Student: The target is thioredoxin from Succinimonas: MSEVIEIDDSVFDEKVFQNKKPVLVDFYAKWCGPCRMLAPVIAEVAGETQDMDFCSVDIEKAPALAAKFGIRNIPTLLLFNGNDLVARQTGALAKPQLKEFINQAL

The starting antibody Fv is: VH: EVQLVESGGGLVQPGGSLRLSCATSGFTFSKFLMSWVRQAPGKGLVWIGEVMADNSLKNYTPSLKDQFTISRDNAKNTLYLQMNSLRAEDTAVYYCTRGGNYWKKDDEDQKDYWGQGTLVTVSS VL: DIQMTQSPSSLSASVGDRVTITCRASQDINNVLNWYQQKPGKAPKLLIYYASSLASGVPSRFSGSGSGTDFTFTISSLQPEDIATYYCQQDFNAVLTFGQGTKLEIK

Backbone model:
């Protein structure tokens, strides 16, 4: 059963790039309303999905990662297979849309 | 002052190759995603692709990815576009761009910047 | 790719007129849409981001609205310096696309 793990610069390579499973990364901020709406949807999908990992990055705690990936708006979802960025999407999603998004890496 | 200056455009024969450069100044280049956009004469804007702050992660318009390679040299503050197998439809002004970070409240971080462009002409 | 269709392709209006340009996305892009202005011979300039947020330094006569697939760009009172081509652009996924443009002329 997957959990959403909060990460930052110090563990990003280990948790995302070196991960043998696909990884969804949610870039968010605590003040962001759409981010708060998206978070429980991601948690629900993570609980149902065992063949990938789910991470979150607080953009205010990890501004270097936000700069690295060119995050223009939040929330932004990045979908990785190792070093490959498979997909990117900005804005809150409903559960069916999120399932469709993560399918691009499965 | 943020400046983006494209160079390397010119006349090239069909099937040829060309490398464009975008020299940057006035911001910390190594911290920003950079992009290329083109515009054929009298036509609209077409996004070519982007490279993340380091040189390892890139996205392209799918129809262009076999033909174009974006790269960067952070030590020289320079963005590159390698163009191969050029055709007449690749004739365009090529712009480099730095997009804004709209989640920040700093006015400078929210601004987009575009160069003045460099013309590539592919004669048939 | 997400296709962006602008309407009209061109229009002429008088100084002081209210001008409306529309943009339709081929799929739901939430509100992740930008509007650019390109004056003749110049690089494009961002006017509006995230459908309705005015970029820094942009006059208040410019505005945007919409979400999902249908978006509207408005100039409340057209000025002579607003002669330009206007483009919508989605930033919803990793492959950014522009509308074909709307050329605006002053009568």
């Amino acid at each position: 059963m997957s959990e959403v793990i909060e990460i930052d610069d110090s563990v990003f390579d280990e948790k995302v790039f070196q991960n043998k499973k696909p990884v969804l990364v949610d870039f968010y901020a605590k003040w962001c309303g759409p981010c708060r709406m998206l978070a429980p949807v991601i948690a629900e999908v993570a609980g149902e999905t065992q063949d990938m990992d789910f991470c979150s990055v607080d953009i205010e705690k990890a501004p270097a990662l936000a700069a690295k990936f060119g995050i223009r708006n939040i929330p932004t979802l990045l979908l990785f297979n190792g070093n490959d960025l498979v997909a990117r999407q900005t804005g809150a999603l409903a559960k069916p849309q999120l399932k469709e998004f993560i399918n691009q890496a499965l | 002052e943020v400046q983006l200056v494209e160079s390397g455009g010119g006349l090239v024969q069909p099937g040829g190759s060309l490398r464009l450069s975008c020299a940057t100044s006035g911001f910390t280049f190594s911290k920003f995603l950079m992009s290329w956009v083109r515009q054929a004469p009298g036509k609209g804007l077409v996004w070519i692709g982007e490279v993340m702050a380091d040189n390892s992660l890139k996205n392209y318009t799918p129809s262009l990815k076999d033909q174009f390679t974006i790269s960067r040299d952070n030590a020289k503050n320079t963005l590159y576009l390698q163009m191969n197998s050029l055709r007449a439809e690749d004739t365009a002004v090529y712009y480099c761009t730095r997009g804004g970070n709209y989640w920040k409240k700093d006015d400078e971080d929210q601004k987009d910047y575009w160069g003045q462009g460099t013309l590539v002409t592919v004669s048939s | 790719d997400i296709q962006m269709t602008q309407s009209p392709s061109s229009l002429s209006a008088s100084v002081g007129d209210r001008v409306t340009i529309t943009c339709r996305a081929s799929q739901d892009i939430n509100n992740v849409l930008n509007w650019y202005q390109q004056k003749p011979g110049k690089a494009p300039k961002l006017l509006i981001y995230y459908a309705s947020s005015l970029a820094s330094g942009v006059p208040s006569r410019f505005s945007g609205s919409g979400s999902g697939t249908d978006f509207t760009f408005t100039i409340s009172s057209l000025q002579p310096e607003d002669i330009a081509t206007y483009y919508c652009q989605q930033d919803f996924n990793a492959v950014l696309t522009f509308g074909q443009g709307t050329k605006l002329e002053i009568k």

All structures and binding effects here are computed predictions that only experiments could confirm.

Numbering each chain sequentially, the first step is light D91->S. This CDR-L3 aspartate forms salt bridges with target R72 and R88. What is the verdict: tighter, looser or the same?

Tutor: Much looser, by prediction, and no reliable bound structure emerges. Serine is short and uncharged, so the arginines probably lose an important partner. The starting design remains our template, the best so far, on which each step builds.

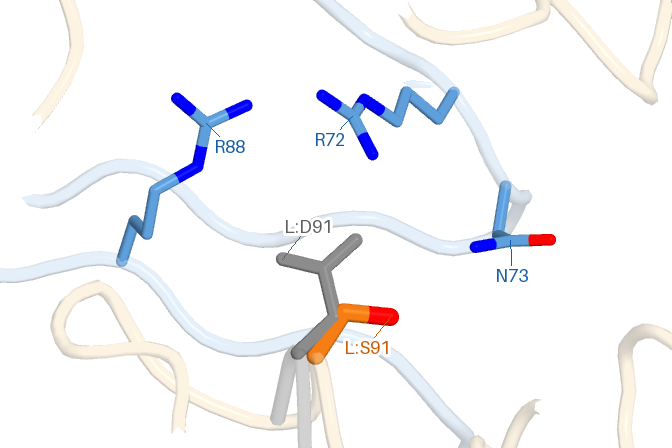
Light D91->S beside target R72, N73 and R88, with the old side chain gray, the new one orange and target residues blue. Only one of the repeated predictions is pictured each time, with dashes for its possible hydrogen bonds; a bond that most other predictions lack is treated as absent in the text.

Student: Next come heavy Y102->W, heavy W103->Y, light Y50->D and light F92->Y together. Heavy Y102 touches target R72 and N73, and heavy W103 lies against target I59, A66, I71, R72 and I74. Light Y50 meets target N73, and light F92 meets target Q89, T90 and L93. Is the set likely to harm binding?

Tutor: Yes, it is predicted to be harmful. The complex is too uncertain to read contacts from, and no single substitution can be blamed. None is kept.

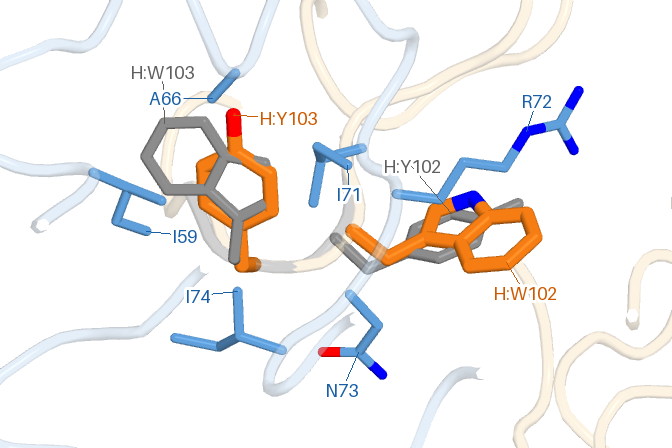
Heavy W103->Y and Y102->W with target I59, A66, I71, R72, N73 and I74.

Student: Heavy Y102, in CDR-H3, makes a backbone hydrogen bond with target R72 and rests on N73. Would Y102->F alone compromise the hold?

Tutor: Unlikely; the modelled hold tightens, and this becomes the template. Both contacts persist, so they don't explain the gain. Perhaps the hydroxyl gives up contact with water without finding a partner.

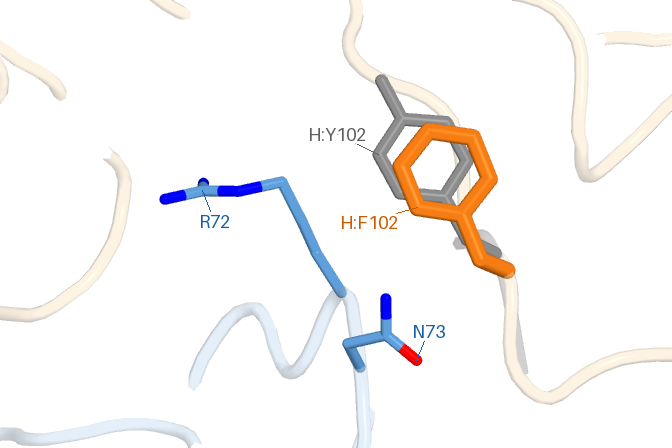
Heavy Y102->F with target R72 and N73.

Student: Light V32, in CDR-L1, sits against target T90. Is V32->Y tighter, looser or the same?

Tutor: Predicted binding is far looser, with no dependable placement on the target. The large ring may not fit among this template's surrounding residues, and valine stays.

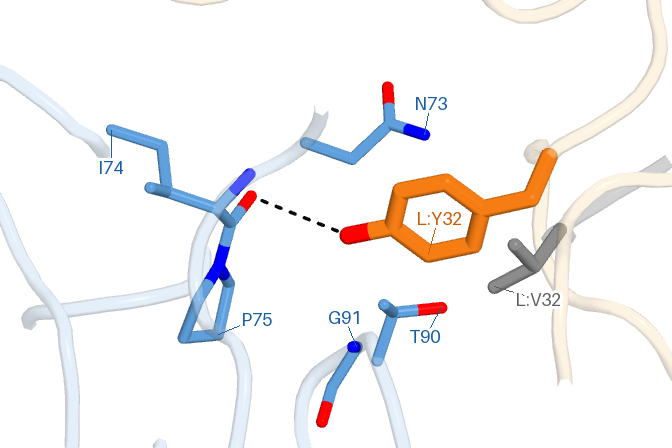
Light V32->Y with target N73, I74, P75, T90 and G91.

Student: Heavy E50, in CDR-H2, has a salt bridge to target R72 in this template. Is E50->D likely to hurt?

Tutor: No, it is computed to be about neutral, and is not adopted. The shorter acid makes no lasting target contact, suggesting that this bridge contributes little.

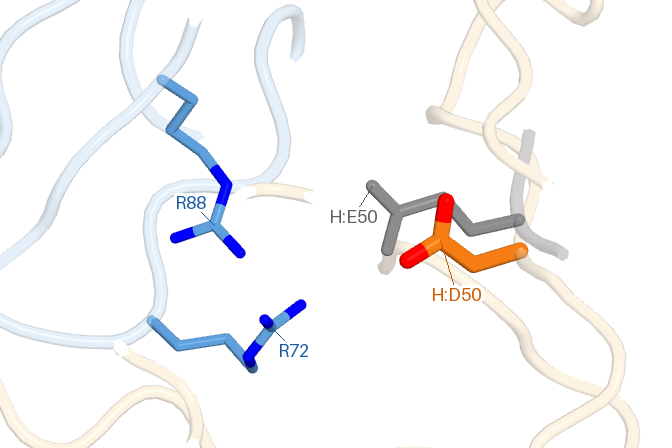
Heavy E50->D with target R72 and R88.

Student: In the same loop, heavy L57 leans on target F69. Would L57->E compromise the hold?

Tutor: Yes, a weaker hold is expected, so leucine stays. Glutamate leaves target F69 and only grazes N83 and L85. Target R88 gains packing with light A94 but loses its bonds to light D91 and N93. A charge is probably a poor replacement for a hydrophobic group beside an aromatic ring.

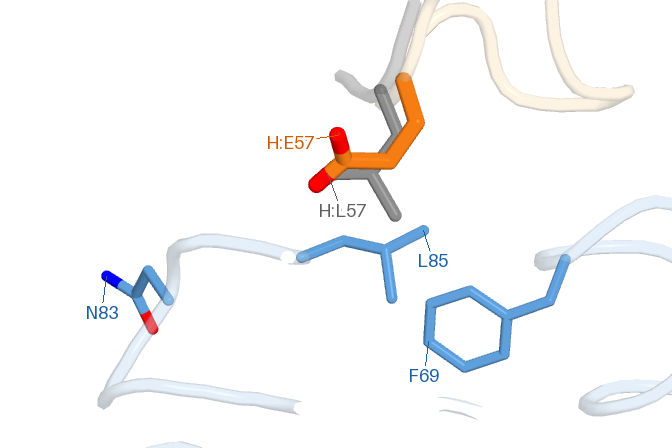
Heavy L57->E with target F69, N83 and L85.

Student: What is your verdict on light V32->L, replacing the valine against target T90?

Tutor: Looser in the prediction, so it is dropped. Leucine reaches target N73 as well as T90, and light D91, F92 and A94 gain contacts, but target R88 loses its bonds to light D91 and N93. The extra bulk may shift the neighbouring CDR-L3.

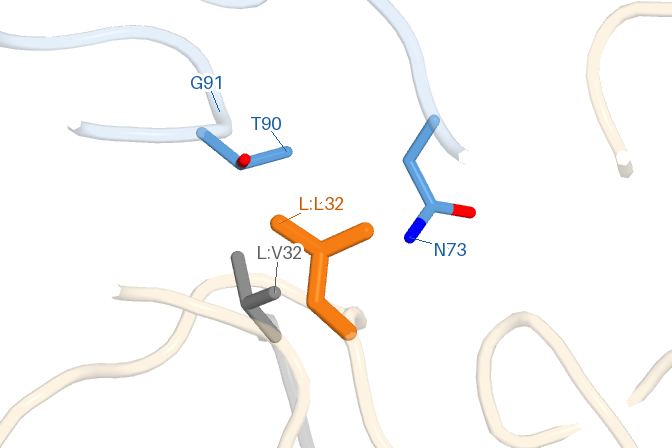
Light V32->L with target N73, T90 and G91.

Student: Heavy G100, in CDR-H3, just brushes target R72. Is G100->Y likely to be harmful?

Tutor: No, the prediction is roughly neutral, and the template stands. Both the tyrosine and heavy N101 now lie against target R72. There seems to be room for a ring, but little reward for adding one.

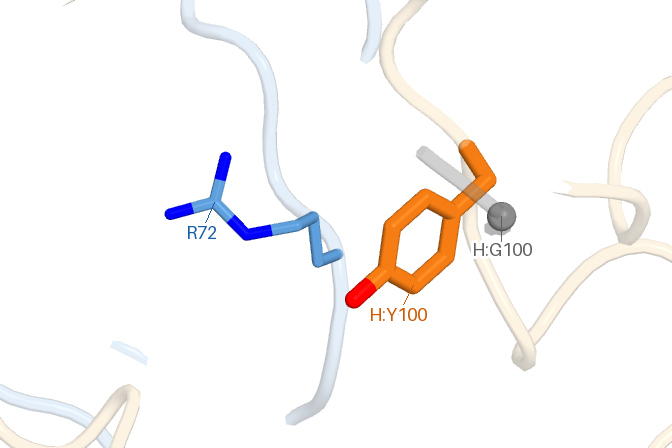
Heavy G100->Y with target R72.

Student: Would light V32->F, again at the contact with target T90, weaken the hold?

Tutor: Yes, the modelled hold weakens greatly, and valine stays. The ring covers target N73, T90 and G91, and light F92 gains a backbone hydrogen bond to T90. However, light D91 loses both salt bridges and light N93 its bond to target R88. In this setting, the ring apparently fits at its neighbours' expense.

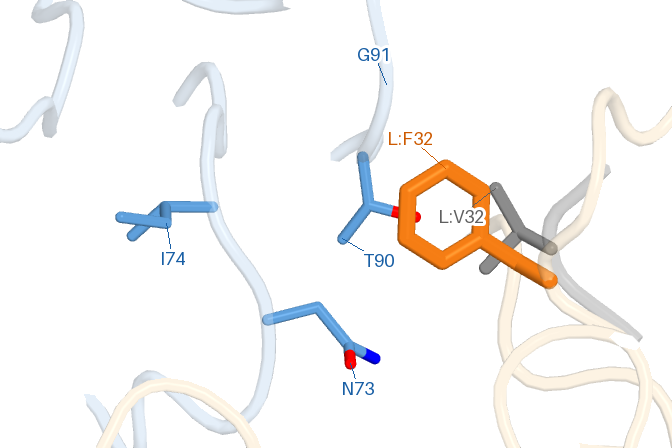
Light V32->F with target N73, I74, T90 and G91.

Student: Heavy E50->G removes the side chain that pairs with target R72. Tighter, looser or the same?

Tutor: About the same by prediction, so it is not carried forward. Glycine has no stable target contact, but heavy D112 pairs with target R72, perhaps compensating, and light A94 gains packing on R88. Heavy W103 loses packing with target I71, and light D91 and N93 lose their bonds to R88. Those R88 bonds alone therefore may not explain the earlier setbacks.

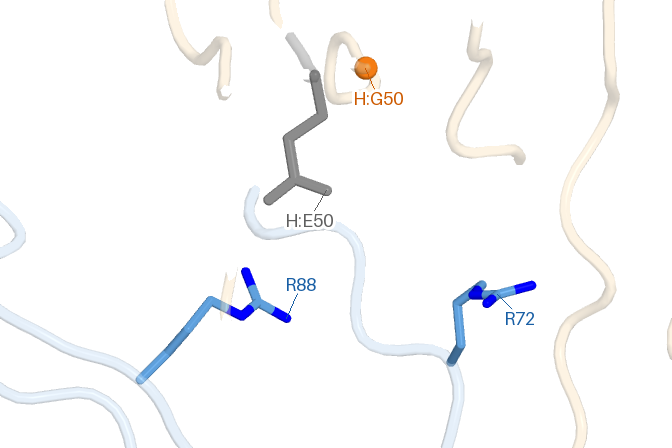
Heavy E50->G with target R72 and R88.

Student: Light L96, in CDR-L3, lightly touches target R72 and R88. Is L96->W likely to do harm?

Tutor: Yes, severe harm is predicted, and it is discarded. Tryptophan presses on target R72, while R88 again trades its bonds to light D91 and N93 for packing with light A94. Crowding around the arginines is plausible, though the contacts don't explain so large a loss.

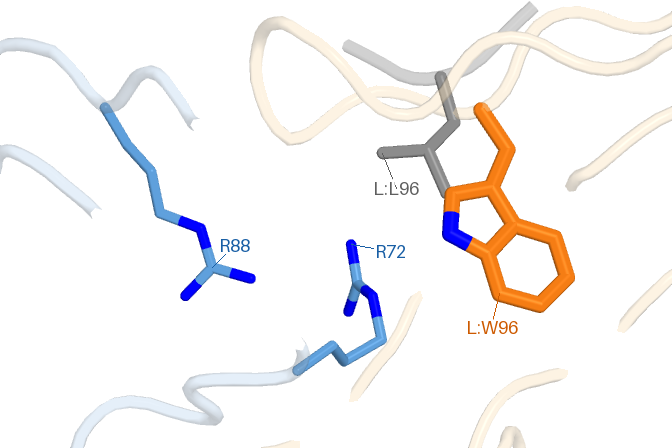
Light L96->W with target R72 and R88.

Student: Now heavy L33->A, heavy N101->E, light V32->Y and light F92->R come together. Heavy L33 rests on target G70, and heavy N101 skims target I71 and R72. Light V32 meets target T90, while light F92 lies on target Q89 and pairs backbones with T90. Would these compromise the hold?

Tutor: Unlikely; the predicted hold is far tighter, and all four enter the template. Heavy A33 makes a backbone hydrogen bond with target A67, heavy K31 and A53 do so with target K68, and heavy F32 settles on A67. Heavy E101 makes only glancing contacts. Light Y32 covers target N73, T90 and G91, and light R92 keeps the old contacts while adding a bond to T90's backbone. Target R72 loses its heavy E50 bridge and heavy W103 packing, and light N30 loses its bond to target A92.

The smaller alanine may let CDR-H1 approach the target helix, but no substitution can be credited separately. Light V32->Y alone is predicted to be very damaging, so its effect seems to depend on context.

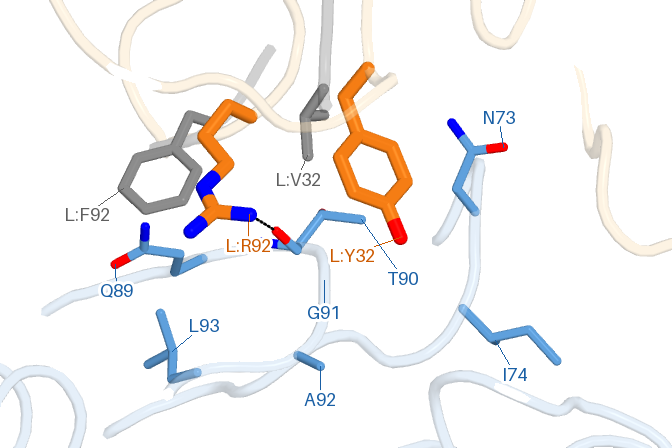
Light F92->R and V32->Y with target N73, I74, Q89, T90, G91, A92 and L93.

Student: Heavy W103 nestles among target I59, A66, I71 and I74, and bonds to the backbones of I71 and R72. What is the verdict on W103->L?

Tutor: Far looser, as computed, with no trustworthy bound arrangement. Leucine probably cannot fill this hydrophobic patch, and it lacks the ring NH that can donate a hydrogen bond. Tryptophan stays.

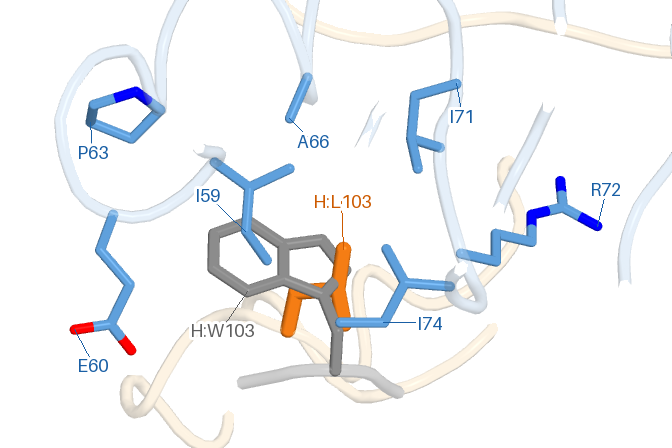
Heavy W103->L with target I59, E60, P63, A66, I71, R72 and I74.

Student: Heavy F32, in CDR-H1, rests on target A67. Is F32->W likely to harm binding?

Tutor: Yes, a large loss is expected, so the template is unchanged. The new tryptophan finds no consistent target contact, although heavy W103 regains packing on target R72. The larger ring may not fit where phenylalanine sits.

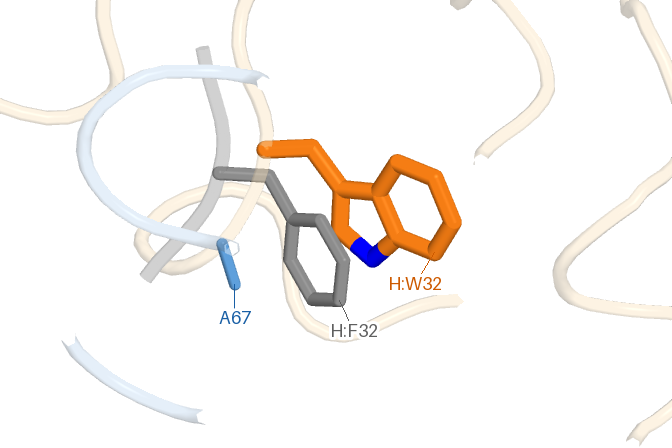
Heavy F32->W with target A67.

Student: Light N30, in CDR-L1, now scarcely reaches target G91 and A92. Would N30->Q loosen the hold?

Tutor: Unlikely; it is predicted to tighten, and glutamine joins the template. It hydrogen-bonds to the backbone of target A92, probably because the extra methylene gives its amide enough reach.

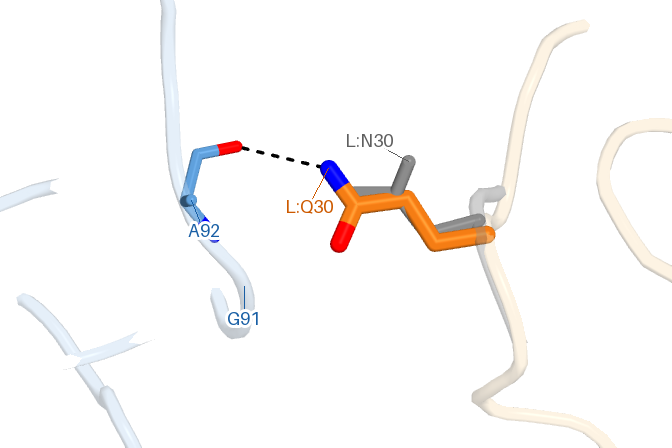
Light N30->Q with target G91 and A92.

Student: In this template, heavy E50 bridges to target R88. Is E50->D tighter, looser or the same here?

Tutor: Modelled binding is about the same, and glutamate stays. Aspartate loses touch with the target, while heavy G100 and D112 gain bonds to target R72. These may offset lost packing, of heavy F102 on target N73 and light L96 on target R72.

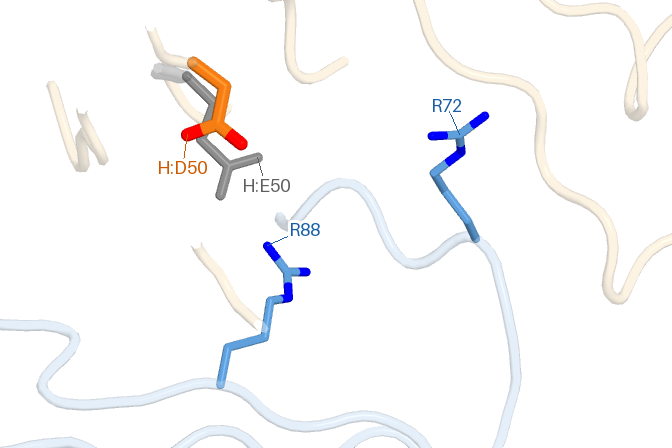
Heavy E50->D with target R72 and R88.

Student: Is heavy F32->S, replacing the ring against target A67, likely to be harmful?

Tutor: Yes, very harmful by prediction, so it is set aside. Serine holds no target contact, and heavy K31 and A33 lose their backbone bonds to the helix. Heavy F102 also leaves target N73, though heavy W103 gains packing on R72. With larger and smaller replacements both faring badly, phenylalanine may be the size that seats this loop.

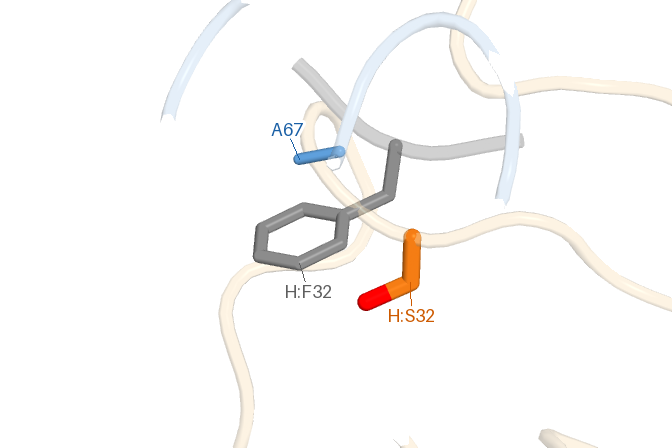
Heavy F32->S with target A67.

Student: Would heavy E50->S, replacing the acid paired with target R88, compromise the hold?

Tutor: Unlikely; the expected hold is about the same, and the template stands. Serine makes no persistent target contact. Heavy G100, heavy D112 and light Y36 gain bonds to target R72, while heavy F102, heavy W103 and light L96 each lose some packing. Again, the bridge seems dispensable.

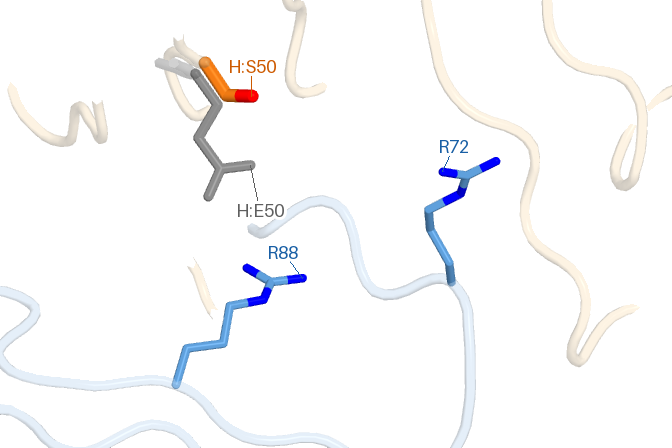
Heavy E50->S with target R72 and R88.

Student: Which design is best overall?

Tutor: The one carrying heavy L33->A, N101->E and Y102->F with light N30->Q, V32->Y and F92->R. It has a confidently modelled interface and is predicted to bind far better than the start. Its sequence is: VH: EVQLVESGGGLVQPGGSLRLSCATSGFTFSKFAMSWVRQAPGKGLVWIGEVMADNSLKNYTPSLKDQFTISRDNAKNTLYLQMNSLRAEDTAVYYCTRGGEFWKKDDEDQKDYWGQGTLVTVSS VL: DIQMTQSPSSLSASVGDRVTITCRASQDIQNYLNWYQQKPGKAPKLLIYYASSLASGVPSRFSGSGSGTDFTFTISSLQPEDIATYYCQQDRNAVLTFGQGTKLEIK

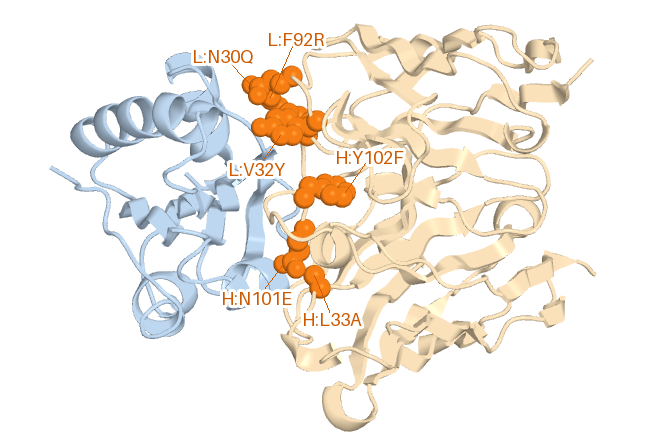
The whole final complex, with the target pale blue, the binder pale orange and side chains that differ from the start as orange spheres.

Student: What does this target want from a binder?

Tutor: The predictions favor tryptophan at heavy 103 for the hydrophobic patch around target I59, I71 and I74, with phenylalanine beside it at heavy 102. They favor aspartate at light 91 facing target R72, hydrophobic leucine at heavy 57 against target F69, and glutamine at light 30 to reach the backbone of target A92.

Along the helix at target A67 and K68, they favor backbone hydrogen bonds, with phenylalanine at heavy 32. Heavy A33 and E101 with light Y32 and R92 are supported only as a group. Heavy 50 tolerates smaller residues and heavy 100 a tyrosine, without benefit.

The predictions argue against shrinking heavy W103, resizing heavy F32, removing the charge at light 91, placing an acid at heavy 57, putting tryptophan at light 96, or enlarging light V32 on its own.